# Tracing a nanobody's contacts with a ribonuclease P protein

A phenylalanine on a helix offered a broad aromatic surface at this site on the ribonuclease P protein component from the Parcubacteria group. The starting binder was a nanobody.

Target sequence: MLKKTERLNRAAFSTYFASGKRTHGTYLTIITAPAETLLSSVVVGKKVSKKAPTRNSIKRRIYAQLETLAKKVGYTGVVIIIAKPDTAKLSRKDFQKAIEGELGRVIN

Starting nanobody: QVQLVETGGGLVQPGGSLRLSCTASGFTGEIEAMTWYRQAPGKQRELVAVIIIIVDETNYTDSVRGRFTISRDNTKNMVYLQMNSLKPEDTAVYYCNVGGSDSWGQGTQVTVSS

Structure prediction before any mutation:
């Protein structure tokens, strides 16, 4: 079972969200900060989809790709991923490639 | 090019209230969050409150939780900080910011003194 507990608490999330380093892509904004472990959060707002099941599916898929990549390279740090509205327009295959590409710019 | 203008500060007695306002302009793209920070003399700027627009959530540093309320005007790029039950330790210059901007306004001075 993949670990879900590498998530930020509410106060830490707000701090890093406000002040972390931003990398902007077509489909994601990625906020990073130094940390000794991987601490992550994926944000999918209602502008991406008004349907909660759709937002949750996008969130799960991004988490899975992040965990795979972070394990591969041994990445540590805070990673907050904000999905942009256009993520909902991607096919399943194009989604995987686009997210992999944008995460790879930061998680390396 | 981001411009931030803070207003509403002043001198108030302990237990009093103030309402701060912030106007943000000159930004491009979508604002993900708007924040209030404060800086007391001799201290580093600290986060006070954030409104995370894309998920419609607010959060506060522990020392102001229950006393301060951040809000925004949905039709404007304005953010407010309602400050109730003010204490001398709330004395600081208050600044607003849009998520991750390197631009800062002049701030607005809040002084809580009897």
């Amino acid at each position: 079972m993949l670990k879900k507990t590498e998530r930020l608490n509410r106060a830490a999330f707000s701090t890093y969200f406000a002040s972390g380093k931003r990398t902007h892509g077509t489909y994601l904004t990625i906020i990073t900060a130094p940390a000794e472990t991987l601490l992550s959060s994926v944000v999918v707002g209602k502008k991406v989809s008004k349907k909660a099941p759709t937002r949750n599916s996008i969130k799960r898929r991004i988490y899975a790709q992040l965990e795979t990549l972070a394990k591969k390279v041994g990445y540590t740090g805070v990673v907050i991923i904000i999905a942009k509205p256009d993520t909902a327009k991607l096919s399943r295959k194009d989604f995987q490639k686009a997210i992999e590409g944008e995460l790879g710019r930061v998680i390396n | 090019q981001v411009q931030l203008v803070e207003t509403g500060g002043g001198l108030v007695q302990p237990g009093g209230s103030l309402r701060l306002s912030c106007t943000a302009s000159g930004f491009t793209g979508e604002i993900e969050a708007m924040t209030w920070y404060r800086q007391a003399p001799g201290k580093q700027r600290e986060l006070v409150a954030v409104i995370i627009i894309i998920v419609d959530e607010t959060n506060y540093t522990d020392s102001v939780r229950g006393r301060f309320t951040i809000s925004r005007d949905n039709t404007k790029n304005m953010v407010y900080l309602q400050m109730n039950s003010l204490k001398p330790e709330d004395t600081a210059v208050y600044y607003c910011n849009v998520g991750g901007s390197d631009s800062w306004g002049q701030g607005t001075q809040v002084t809580v003194s009897s």

Numbering runs sequentially along each chain rather than by an antibody scheme. All structures were modelled, and every verdict on binding was a prediction from the modelled interface, not a measurement.

That phenylalanine, target F17, lay among the helical residues R10, F13, S14 and A18, with R22, H24, V43 and I82 on nearby strands. Each candidate mutated the current lead, initially the starting nanobody, and was compared with it.

## 1. E32Q and N59V

In CDR1, E32 packed on target F17 and formed a salt bridge with R22. In CDR2, N59 hydrogen-bonded to target S14 and the R10 backbone. The candidate was predicted to bind much worse and could not be placed reliably. Losing either the charge or the hydrogen-bonding amide may have been responsible.

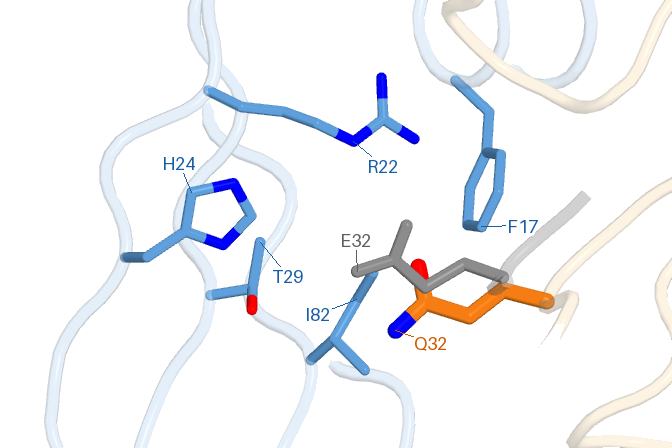
E32Q near target F17, R22 and H24, with the old side chain gray, the new one orange and target residues blue. Here and below, any dashes link polar atoms that lie close in one sampled model; the text counts only contacts that most of the models share.

## 2. I52Y and G99W

CDR2's I52 rested against target F13 and F17, while CDR3's G99 only grazed A18 and R22. Predicted binding was far weaker, with no dependable pose. Either large ring might have crowded the helix.

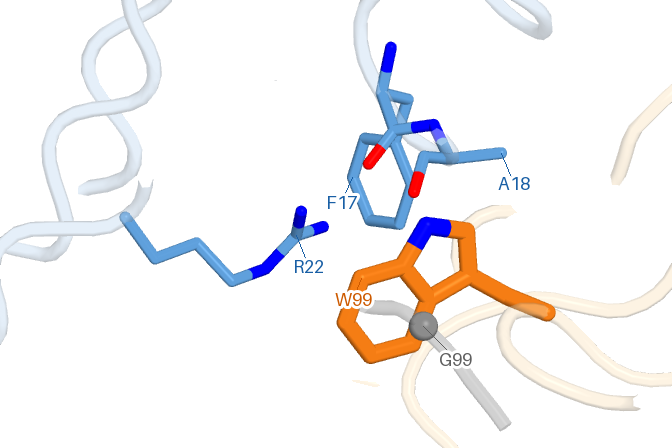
G99W beside target F17, A18 and R22.

## 3. I54Y

I54, in CDR2, sat against target F17, V43 and I82. Tyrosine here was predicted to be damaging, and the binder's position became uncertain. This greasy patch probably suited a compact aliphatic group better than a long, polar-tipped ring.

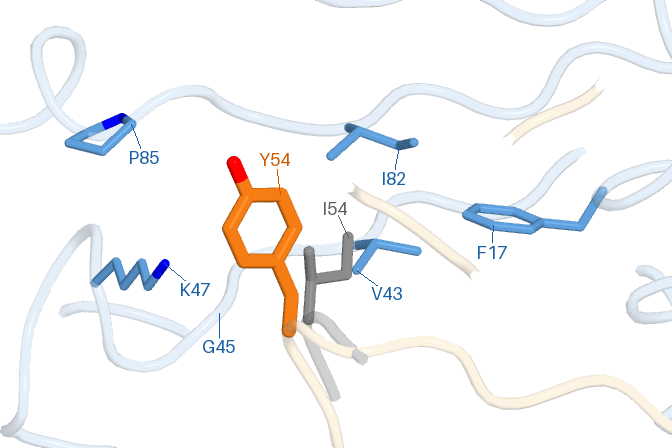
I54Y among target F17, V43 and I82.

## 4. V55I and E57F

Within CDR2, V55 just brushed target V43, and E57 had no consistent partner. The modelled interface improved, making this the current lead. I55 now packed on V43, and F57 on target R10 and F13. Isoleucine reaches farther than valine, and a phenyl ring suits both arginine and aromatic neighbours, so either could have helped.

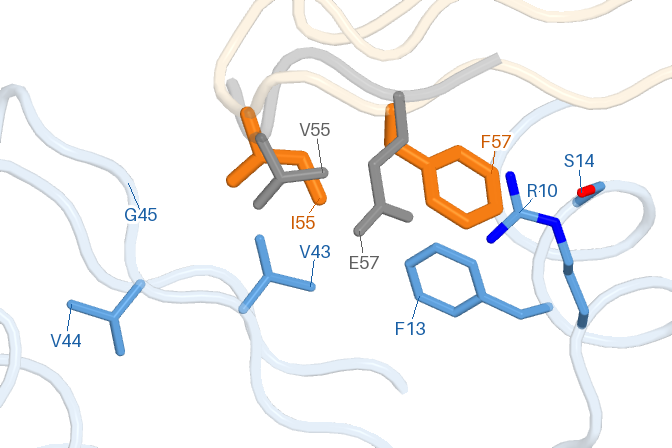
V55I and E57F with target R10, F13 and V43.

## 5. G29Y and E32D

CDR1's G29 made no steady contact, while E32 lay on target F17 and I82 and paired with R22. The candidate was predicted to bind better and became the current lead. Y29 reached target H24, and the shorter D32 kept the packing and salt bridge, although binder E30 lost its bridge to target K47. The added ring contact was a plausible but unisolated cause.

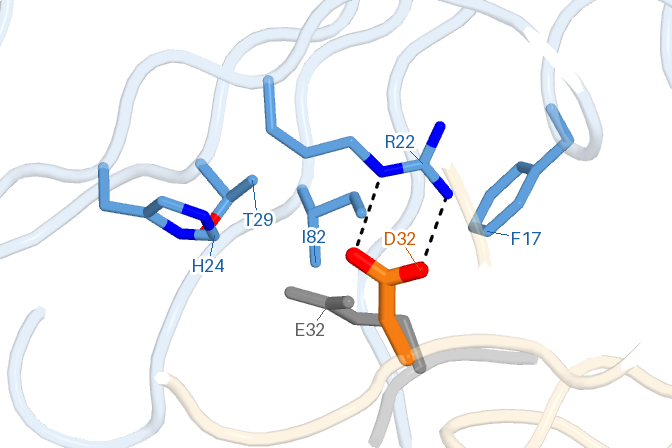
E32D near target F17, R22 and I82.

## 6. I52H

I52 spanned target F13 and F17. With histidine, the modelled interface deteriorated sharply. H52 touched F17 but not F13, and neighbouring contacts shifted, with binder I54 leaving target I82. A flat, polar ring apparently made a poor substitute for a branched hydrocarbon here.

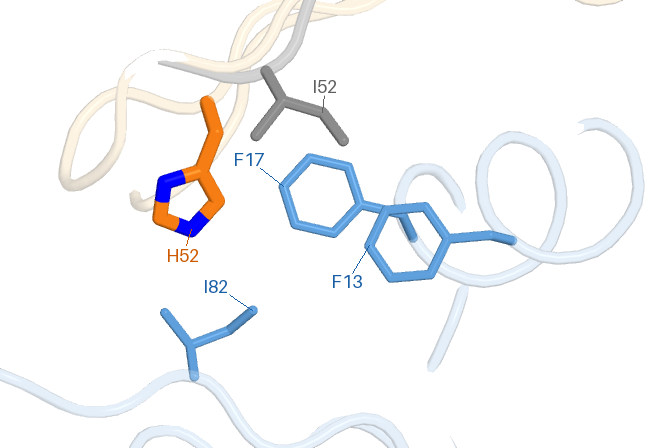
I52H beside target F13, F17 and I82.

## 7. I52Y and I55P

These isoleucines covered target F13 and F17, and V43, respectively. Replacing both was predicted to be highly damaging and left no trustworthy pose. Tyrosine may have been too bulky, or proline may have distorted CDR2.

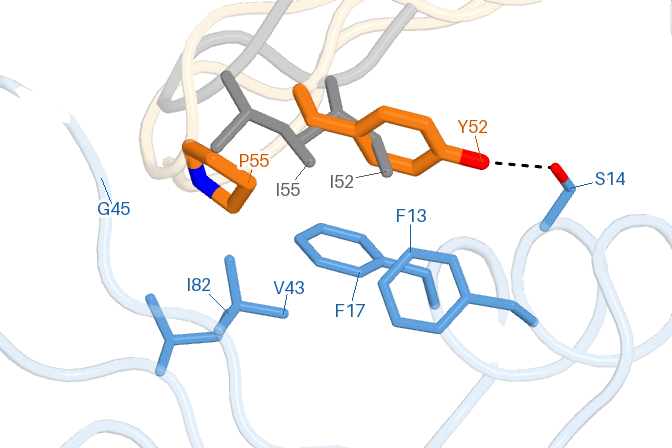
I52Y and I55P with target F13, F17 and V43.

## 8. F57T and N59Q

F57 lay on target R10 and F13, while N59 touched R10 and hydrogen-bonded to S14. Predicted binding was weaker. T57 found no stable partner, Q59 merely packed on S14, and binder T58 lost its backbone hydrogen bond to R10. Threonine was perhaps too small, or glutamine too long.

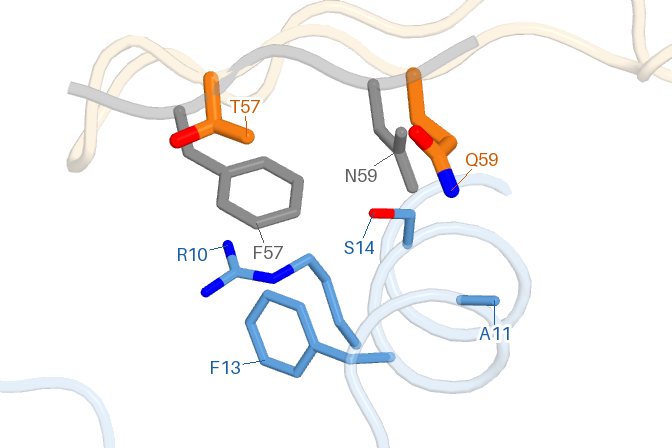
F57T and N59Q near target R10, F13 and S14.

## 9. D32Y and T58I

D32 packed on target F17 and I82 and bridged to R22, while CDR2's T58 made a backbone hydrogen bond to R10. The candidate was predicted to bind far worse. Y32 only skimmed F17, and I58 had no lasting contact. Either lost polar link could have mattered.

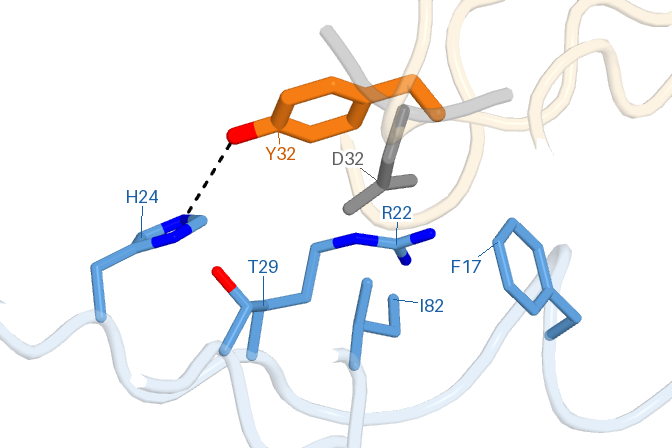
D32Y near target F17, R22 and I82.

## 10. I55T and G99N

I55 rested on target V43, and G99 lightly touched F17, A18 and R22. The modelled interface deteriorated greatly, and no convincing pose emerged. Threonine may have weakened the hydrophobic packing, or position 99 may have lacked room for a side chain.

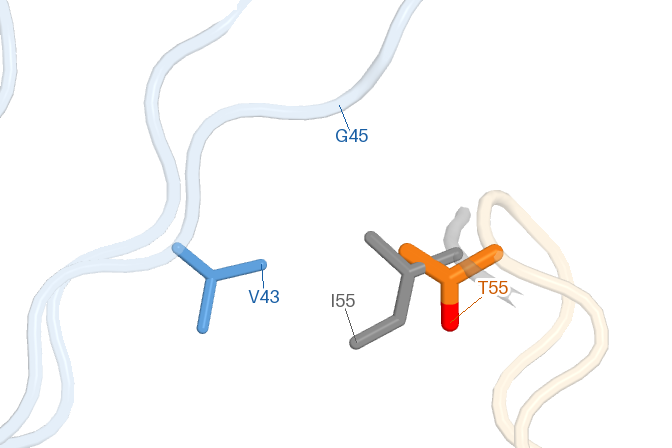
I55T beside target V43 and G45, with the variant laid onto the earlier design's pose.

## 11. F57Y

This mutation added a hydroxyl to the ring lying on target R10 and F13. It was predicted to be damaging. Y57 only grazed R10 and S14, and binder T58 and N59 both lost contacts with R10. The hydroxyl probably kept the ring from seating as before.

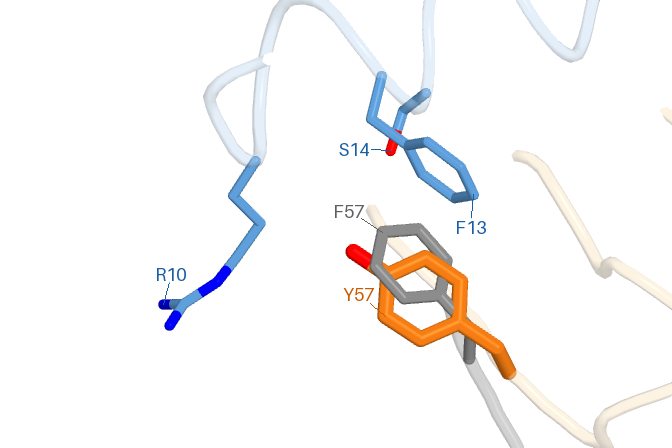
F57Y near target R10, F13 and S14.

## 12. G100S

In CDR3, G100 shared a backbone-to-backbone hydrogen bond with target A18. With serine, predicted binding was weaker. The bond disappeared, and S100 just brushed target G20 and R22. Glycine's small size and flexibility may have eased the close approach.

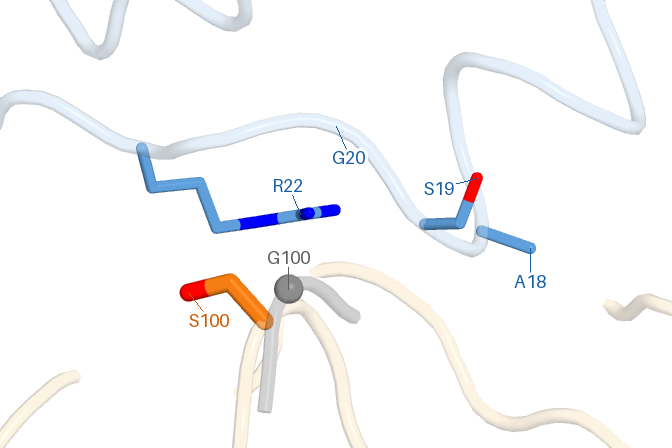
G100S near target A18, G20 and R22.

## 13. S101N

CDR3's S101 had no regular contact with the target. Asparagine was predicted to be advantageous, and this candidate became the current lead. N101 had no steady partner either, so the contacts did not explain the gain.

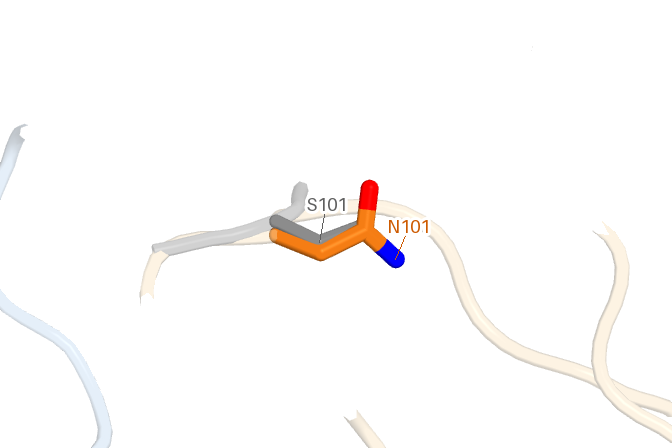
S101N, with no target residue close enough to be drawn.

## 14. I53V and I54V

In CDR2, I53 made no consistent contact, while I54 packed on target V43 and I82. The pair was predicted to be tolerated, with little change, and was not carried forward. V54 kept I82 but lost V43, suggesting that a smaller aliphatic group could suffice.

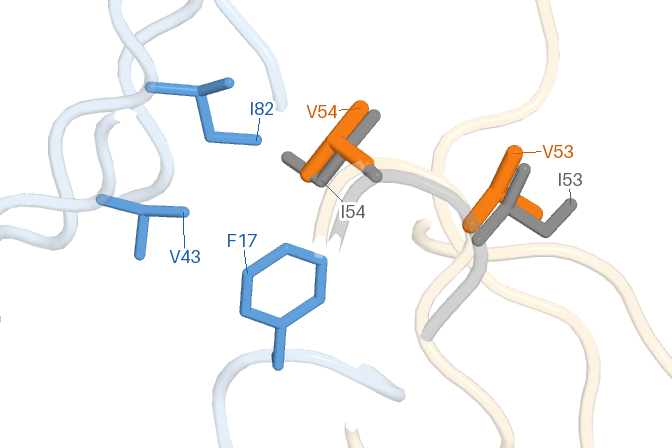
I53V and I54V with target F17, V43 and I82.

## 15. I52S and G100A

I52 contacted target F13 and F17, and G100 bonded to the A18 backbone. Predicted binding was much weaker. S52 retained only F17, A100 lost the hydrogen bond, and binder Y29 left target H24. Both mutations disturbed positions that had already seemed sensitive, so neither could take sole blame.

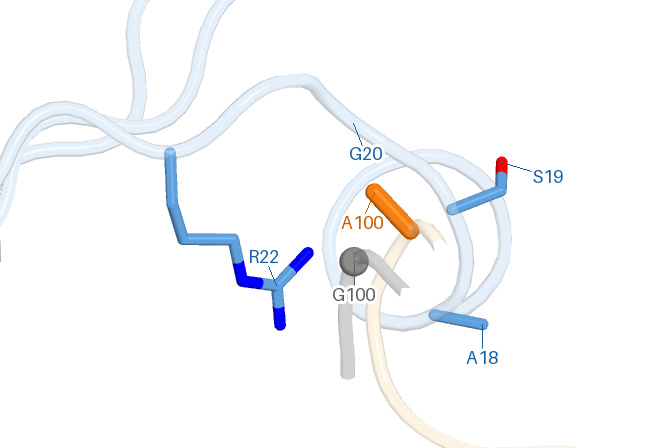
G100A near target A18, S19, G20 and R22.

## 16. F57L

Leucine replaced the ring resting on target R10 and F13. The candidate was predicted to bind worse. L57 made only glancing contact with R10 and S14. Taken with the tyrosine result, this suggested a need for a flat, nonpolar ring rather than hydrophobicity alone.

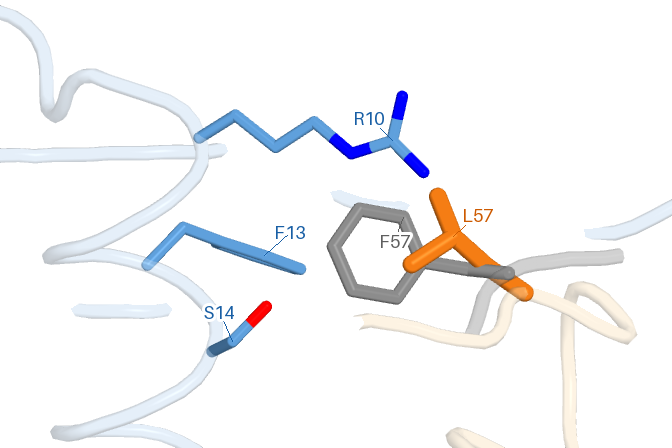
F57L near target R10, F13 and S14.

## 17. A33S and M34W

In CDR1, A33 packed on target F17, while M34 had no steady partner. Predicted binding was essentially unchanged, and the current lead stayed. S33 still met F17, probably because it remained small, and W34 did not engage the target.

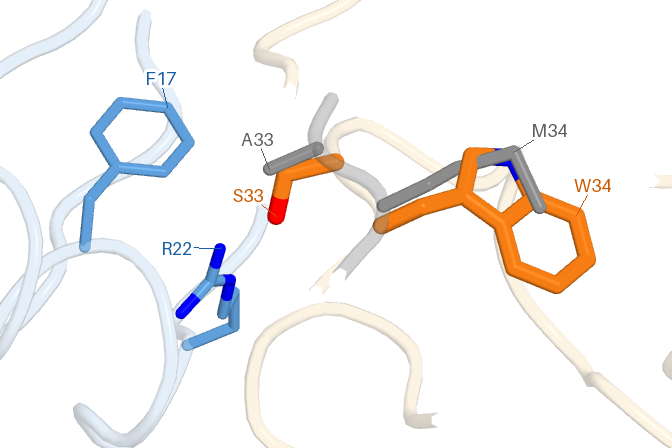
A33S and M34W with target F17 and R22.

## 18. T35V and G100H

CDR1's T35 packed on target A18, whose backbone bonded to G100. The modelled interface deteriorated severely. Yet V35 kept its packing, and H100 kept the bond while reaching target G20 and K21. Binder framework residue L47 left A18, but the contacts did not readily explain so large a decline.

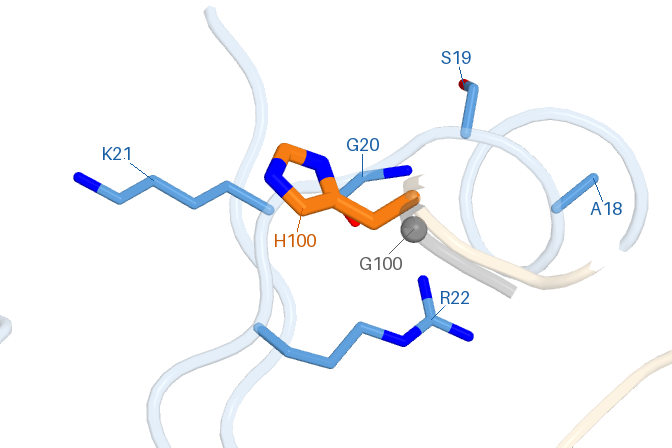
G100H near target A18, G20 and K21.

## What the predictions favored

Candidate 13 was the best design, carrying G29Y, E32D, V55I, E57F and S101N. It had a confidently modelled interface and was predicted to bind far better than the starting nanobody.

Final sequence: QVQLVETGGGLVQPGGSLRLSCTASGFTYEIDAMTWYRQAPGKQRELVAVIIIIIDFTNYTDSVRGRFTISRDNTKNMVYLQMNSLKPEDTAVYYCNVGGNDSWGQGTQVTVSS

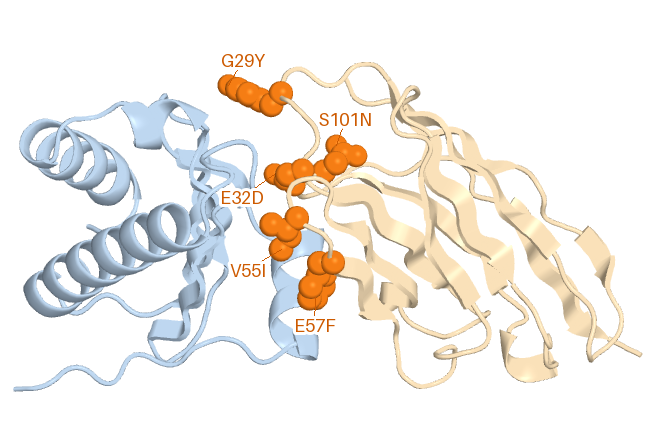
The final complex, with the target pale blue, the binder pale orange and side chains differing from the start as orange spheres.

The predictions favored a hydrophobic CDR2: isoleucine at 52 against target F13 and F17, isoleucine or valine at 54 against I82, and phenylalanine at 57 against R10 and F13. They also favored glycine at 100 beside the target's A18 backbone, a small residue at 33 on F17 and, for unclear reasons, asparagine at 101.

Support came only from paired mutations for binder Y29 on target H24, I55 on V43, an acid at 32 facing R22, and T58 and N59 hydrogen-bonding to R10 and S14, respectively.

The clearest things to avoid in the binder were histidine at 52, tyrosine at 54, tyrosine or leucine at 57, and serine at 100. More tentatively, the predictions disfavored any replacement of I52, loss of the charge at 32, and side chains at 99 or 100.